The target is RNA polymerase sigma factor SigB from Bacillota.

Target sequence: MSSASNKQLELWRQYTDTKNPAIKEQLIIEYSNIVKYIAGRLSIYFGSNVEYDDLIGYGIFGLIDAIEKFDINKGVKFETYASLRIRGSIIDSIRELDWVPSP

Starting minibinder sequence: PSPAEREMAELYRILVKVFLHFKKQDEDEDDDESEEELLRKIQARAARHVRFYMRLLARALARAAQ

Modelled complex:
């Protein structure tokens, strides 16, 4: 039972070989549901001035970073790696916006 | 356009594609927003949230420098 589809494996092969921006875009869309899931959970958790669509944006920045830095040869599933980076990106953004006082 | 402006436009375009993808999944297509209208909403949101804009700009600058 594979956690990665044949489509996902082919996209990663193409991206690793070429770093083609169009392939990167397809990877972003392919994994965007991870962002949707994490943003949904964090939206409920923080609840205050945080809008769901903003969390999506913050999370997509984390996903992009994860795609650019991921090493397909490491034996760690991309979804696991990406989840850490997405959650971190959202939390950092919330801390800067809502929790850290401005001078 | 400068390299940083091109990277900003690319990041906005990616966000538009993600939000359009989510609309298709949700079967909630009563409000058929155009890509242009969605882009304007994202840009207005960035302008309203200074730190979000600064992170977007910093990412665009880093990408342009590569």

None of these binders has been made or tested; all structures and binding effects are predictions.

The first step pairs Val18Glu with Asp26Glu, and predicted affinity falls far below that of the starting design. In the binder's first helix, Val18 rests on target Ile60 and Asp26 forms a salt bridge with target Lys36. The variant cannot be placed reliably, so its contacts are unknown. Putting a charge against isoleucine seems the likelier problem, although the changes are not separated.

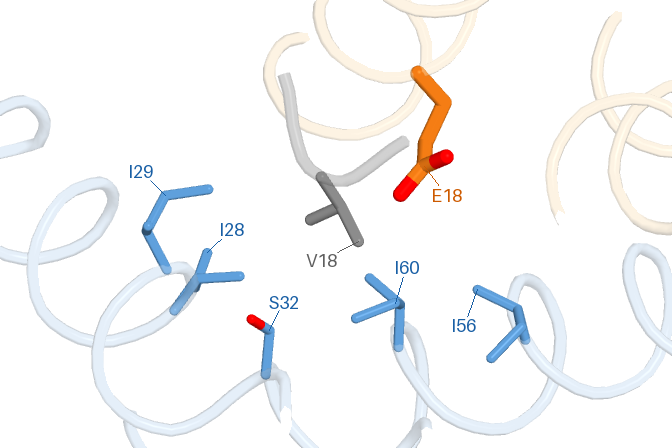
Val18Glu overlaid on the earlier pose, with the old side chain gray, the new one orange and target residues, including Ile28, Ile56 and Ile60, blue. Each close-up shows one of several predicted models, with close polar atoms joined by dashes; the description keeps to bonds found in a majority of the models.

For Phe22Tyr, predicted affinity is about flat. Either ring on the first helix lies against target Ser32, Lys36 and Ile56. The added hydroxyl forms a hydrogen bond to the backbone of target Ser32 without evident benefit, and the starting design stays.

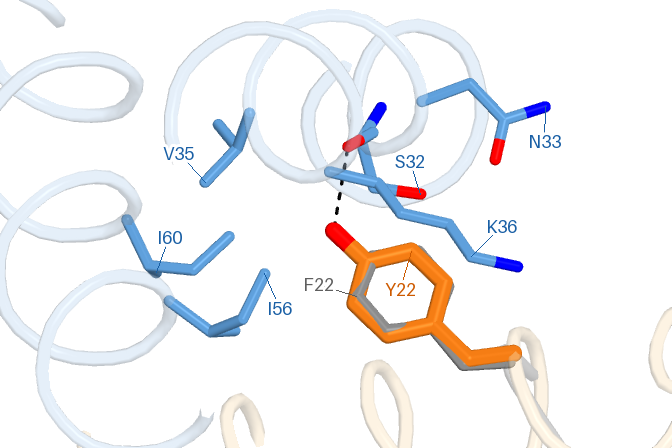
Phe22Tyr beside target Ser32, Lys36 and Ile56.

Think of Phe52Leu with Tyr53His, both in the second helix, as an upgrade to predicted binding. Leu52 keeps the old contact with target Tyr58 and adds target Asp54, while His53 reaches target Phe61 where Tyr53 had no stable partner. The binder also shifts, bringing its Arg48 and His49 to target Asp53 and its Phe19 to target Ile60. Neither change can take sole credit, and both carry forward in the best design so far.

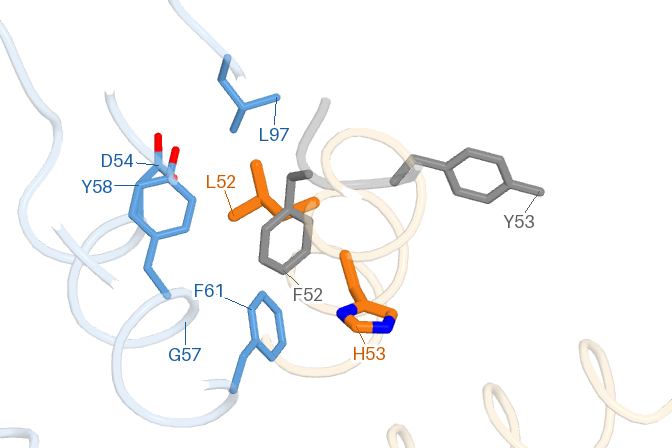
Phe52Leu and Tyr53His with target Asp54, Tyr58 and Phe61.

With Arg45Met, modelled binding drops. Arg45, on the second helix, forms a salt bridge with target Asp53; methionine lies against target Asp53 and Asp54 but offers them no countercharge, and the pose moves. This acidic patch probably prefers a positive side chain, and Arg45 stays.

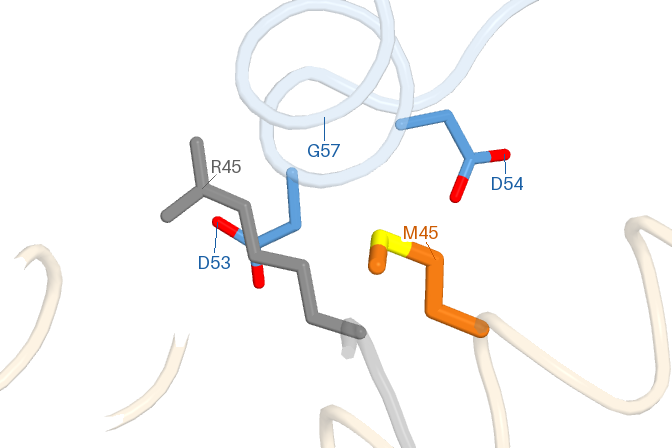
Arg45Met near target Asp53 and Asp54, with the old binder overlaid on the new pose.

Given Lys17Ile, binding is expected to weaken. The first helix trades a salt bridge to target Glu25 for a nonpolar contact with target Ile29. The lost charge pair may contribute, as may isoleucine's branching close to the backbone, which is less comfortable in a helix. The change is dropped.

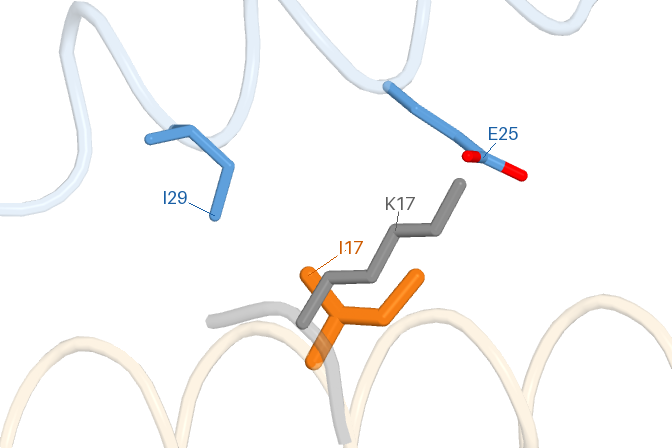
Lys17Ile with target Glu25 and Ile29.

Arg48Asn leaves predicted affinity below that of the best design so far. From the second helix, Arg48 pairs with both Asp53 and Asp54 of the target, whereas asparagine makes no lasting contact. It appears to lack the reach and charge this patch calls for, so arginine stays.

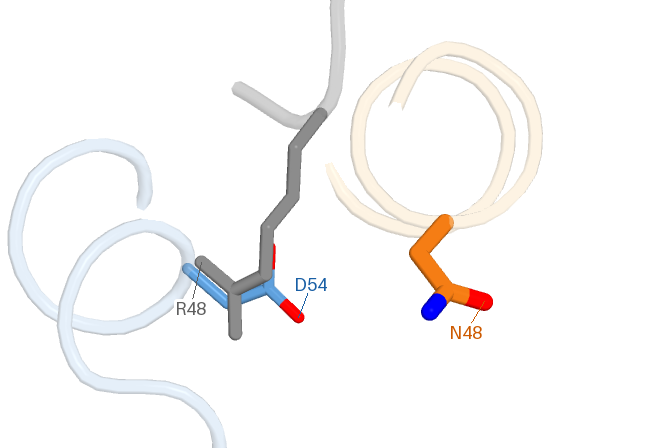
Arg48Asn near target Asp54, with the old binder overlaid on the new pose.

For His21Phe, the affinity prediction points down. Both rings sit on target Ile29 from the first helix, so the local contacts do not explain the loss. A more hydrophobic side chain is not automatically an improvement beside a nonpolar residue, and His21 is kept.

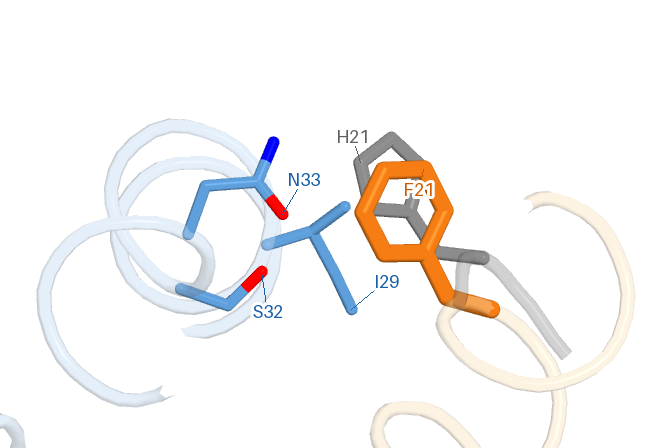
His21Phe beside target Ile29, Ser32 and Asn33.

Glu10Asp with Arg48Lys amounts to a downgrade in predicted binding. Both changes preserve charge while shortening reach. On the first helix, Asp10 loses the salt bridge that Glu10 makes with target Lys24; on the second, Lys48 holds target Asp54 but not Asp53. Either loss could matter, and neither change is kept.

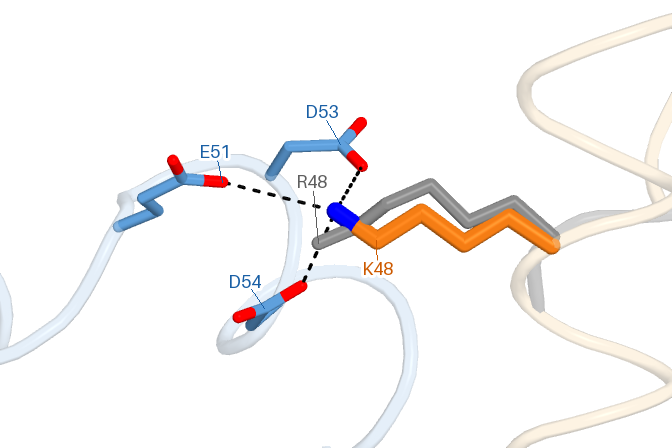
Arg48Lys with target Glu51, Asp53 and Asp54.

With Glu10Leu, computed binding drops sharply. The salt bridge to target Lys24 disappears again, and leucine finds no stable contact in its place. Together with the previous step, this suggests that the position benefits from both the charge and the length of glutamate, which stays.

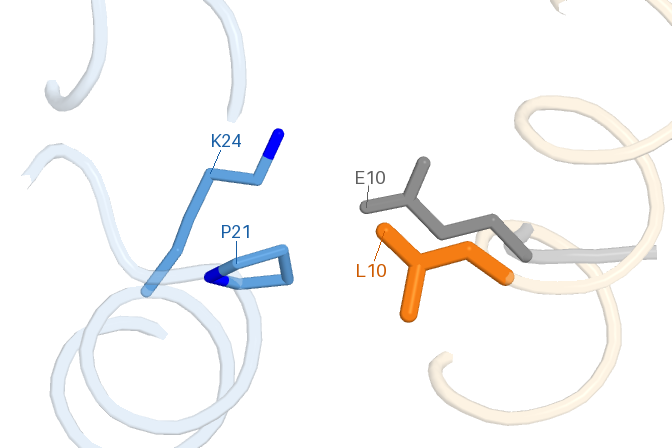
Glu10Leu near target Pro21 and Lys24.

Given Arg63Gln, much weaker binding is expected. Near the end of the second helix, Arg63 forms a salt bridge with target Glu96 and lies against target Trp99. Glutamine does neither. Arginine's flat, positive end suits both an acid and an aromatic ring, which may explain the large cost, and it is retained.

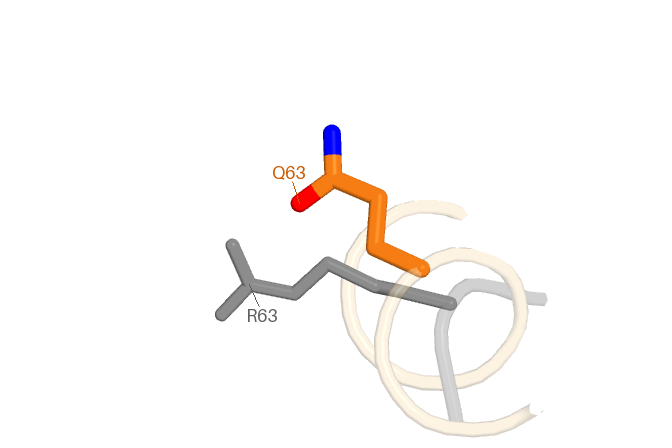
Arg63Gln with the old binder overlaid on the new pose and no target residue near enough to draw.

Phe22His roughly retains the predicted affinity of the best design so far. Histidine keeps the contacts with target Ser32 and Lys36, touches target Ile56 and adds a hydrogen bond to that serine. The site seems to accept several kinds of ring without rewarding an extra polar bond. Phe22 stays.

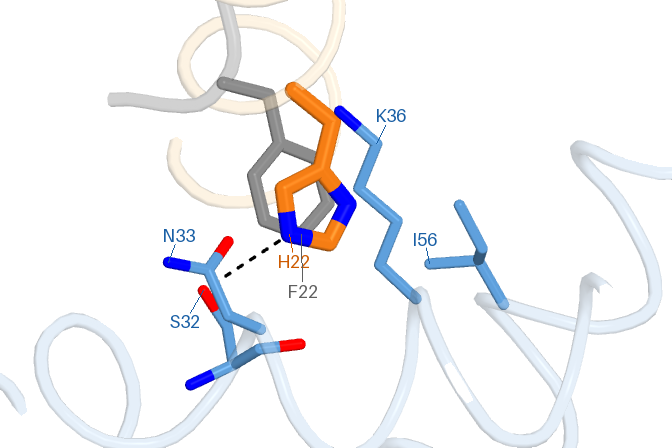
Phe22His beside target Ser32, Lys36 and Ile56.

For Leu15Ser, the affinity prediction points up. Leu15, in the first helix, rests on target Ile60, which serine only grazes. Elsewhere, binder Arg13 gains a salt bridge to target Glu25, binder Ile14 meets target Ile64 and binder Phe19 meets target Asp53, although binder Arg48 and His49 lose their bonds to that aspartate. The smaller side chain may let the helix settle more favorably. Ser15 joins Leu52 and His53 in the best design so far.

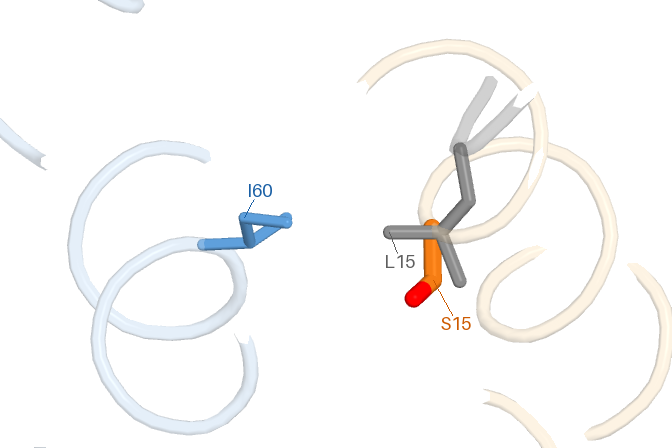
Leu15Ser next to target Ile60.

Think of Leu56Met as about neutral for predicted binding. Both side chains lie against target Asp92, Ser93 and Glu96 from the second helix. Being nonpolar and similar in size, they probably fill the space about equally well, and Leu56 stays.

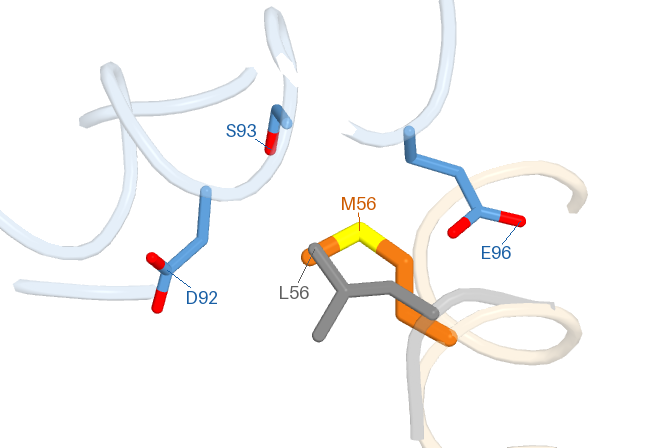
Leu56Met with target Asp92, Ser93 and Glu96.

With Phe19Arg, modelled binding falls steeply. Phe19, on the first helix, covers target Asp53, Ile56, Gly57 and Ile60, where glycine's lack of a side chain leaves room for a ring. Arginine replaces all of this with a salt bridge to target Asp53. The charge pair apparently cannot repay the lost nonpolar packing, and the change is discarded.

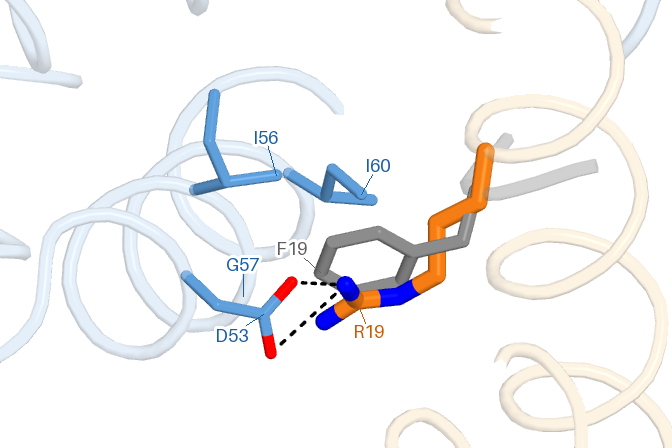
Phe19Arg with target Asp53, Ile56, Gly57 and Ile60.

Given Phe19Tyr, binding is expected to be far weaker. The ring still covers target Ile56, Gly57 and Ile60 and loses only target Asp53, which hardly explains so large an effect. Perhaps the hydroxyl is crowded or cut off from water without a bonding partner. Phe19 stays.

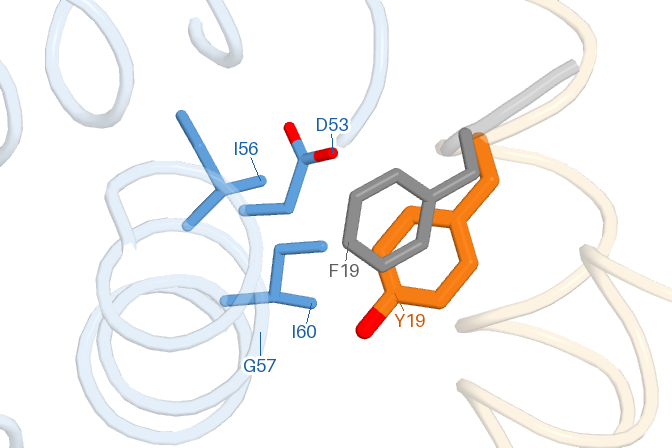
Phe19Tyr against target Asp53, Ile56, Gly57 and Ile60.

His49Ala with Arg55Tyr, both on the second helix, puts predicted affinity far below that of the best design so far. His49 hydrogen-bonds to target Asp54 and fits against target Gly57, Tyr58 and Phe61; alanine reaches only the last. Tyr55 touches target Leu97 but gives up arginine's salt bridge and backbone hydrogen bond to target Glu96. Both losses are plausible causes, and the pair is dropped.

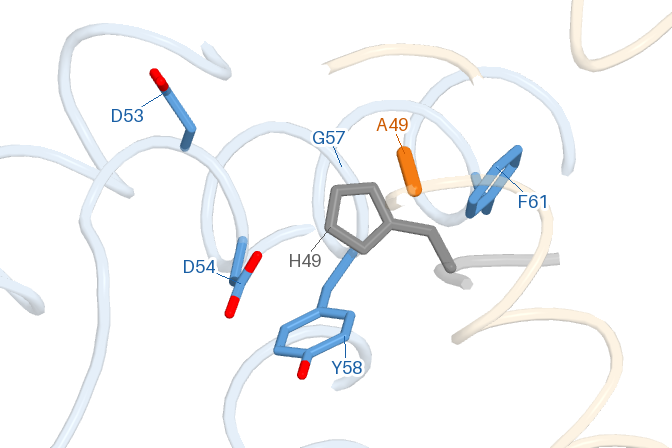
His49Ala with target Asp54, Gly57, Tyr58 and Phe61.

For Asp26Gln, predicted affinity is roughly flat. The salt bridge to target Lys36 goes, as does the hydrogen bond from binder Gln25 to that lysine, and Gln26 finds no regular partner. These polar contacts seem to add little, which supports suspecting Val18Glu in the first step. Asp26 stays.

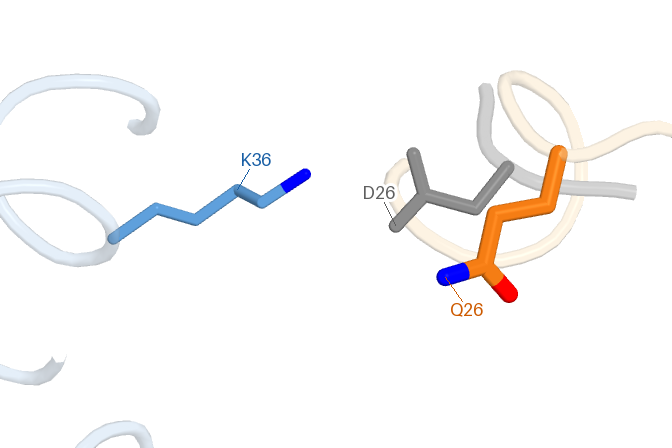
Asp26Gln near target Lys36.

Phe22Tyr with His49Phe amounts to a large downgrade in predicted binding. Tyr22 again keeps the ring's contacts and bonds to the backbone of target Ser32. Phe49 lies on target Gly57 and Ile60, losing histidine's hydrogen bond to target Asp54 and its contacts with target Tyr58 and Phe61. Since Phe22Tyr alone is about neutral in the starting design, His49Phe is the likelier cause. Neither is kept.

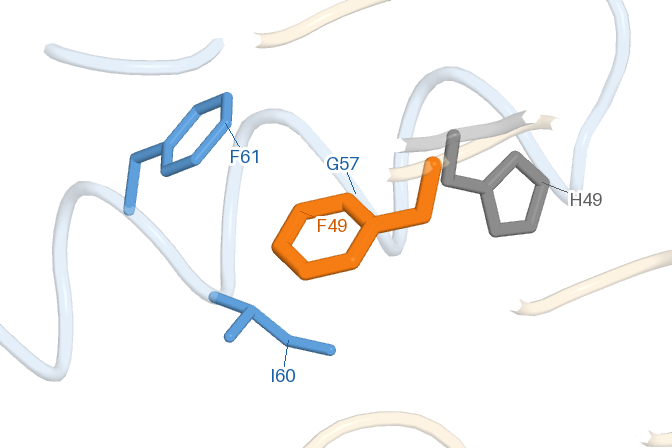
His49Phe near target Gly57, Ile60 and Phe61, with the old binder overlaid on the new pose.

With Lys17Leu and His53Tyr, computed binding stays about level, and the pair is not adopted. Leu17 trades the salt bridge with target Glu25 for contact with target Ile29, while Tyr53 rests on target Phe61 as histidine does. Isoleucine makes the same trade at binder position 17 at a cost, so leucine may suit the helix better, or the other differences between these designs may offset the loss.

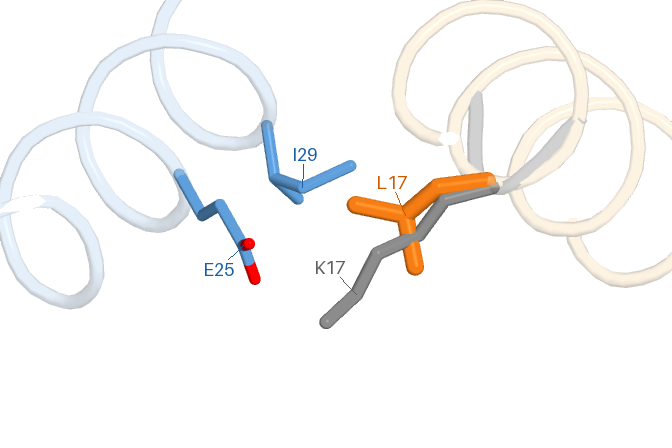
Lys17Leu with target Glu25 and Ile29.

The best design overall carries Leu15Ser, Phe52Leu and Tyr53His. It is predicted to bind far better than the starting design, with a confidently modelled interface.

Final sequence: PSPAEREMAELYRISVKVFLHFKKQDEDEDDDESEEELLRKIQARAARHVRLHMRLLARALARAAQ

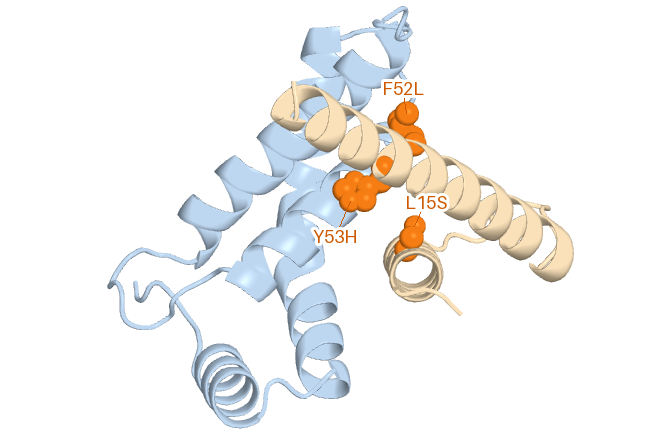
The final complex, with the target pale blue, the binder pale orange and the side chains from Leu15Ser, Phe52Leu and Tyr53His as orange spheres.

The predictions favor a binder that fits closely along the target helix running through Asp53 to Phe61. There, binder position 19 needs phenylalanine, and position 49 does best with histidine, which combines packing with a hydrogen bond. Small serine is preferred to leucine at binder position 15, and position 18 probably needs to stay nonpolar. Binder Leu52 and His53 help as a pair, though histidine may not be essential.

Around this core, the predictions favor long charged side chains: binder Arg45 and Arg48 for target Asp53 and Asp54, and possibly binder Arg55 for target Glu96. Binder Glu10 and Arg63 are also worth keeping, although their earlier contacts are not among those of the final model. Binder positions 22, 26 and 56 tolerate the alternatives tried. The changes to avoid in the binder are arginine or tyrosine at 19, phenylalanine at 21, isoleucine at 17, loss of charge at 10, 45, 48 or 63, and probably a nonpolar replacement for His49.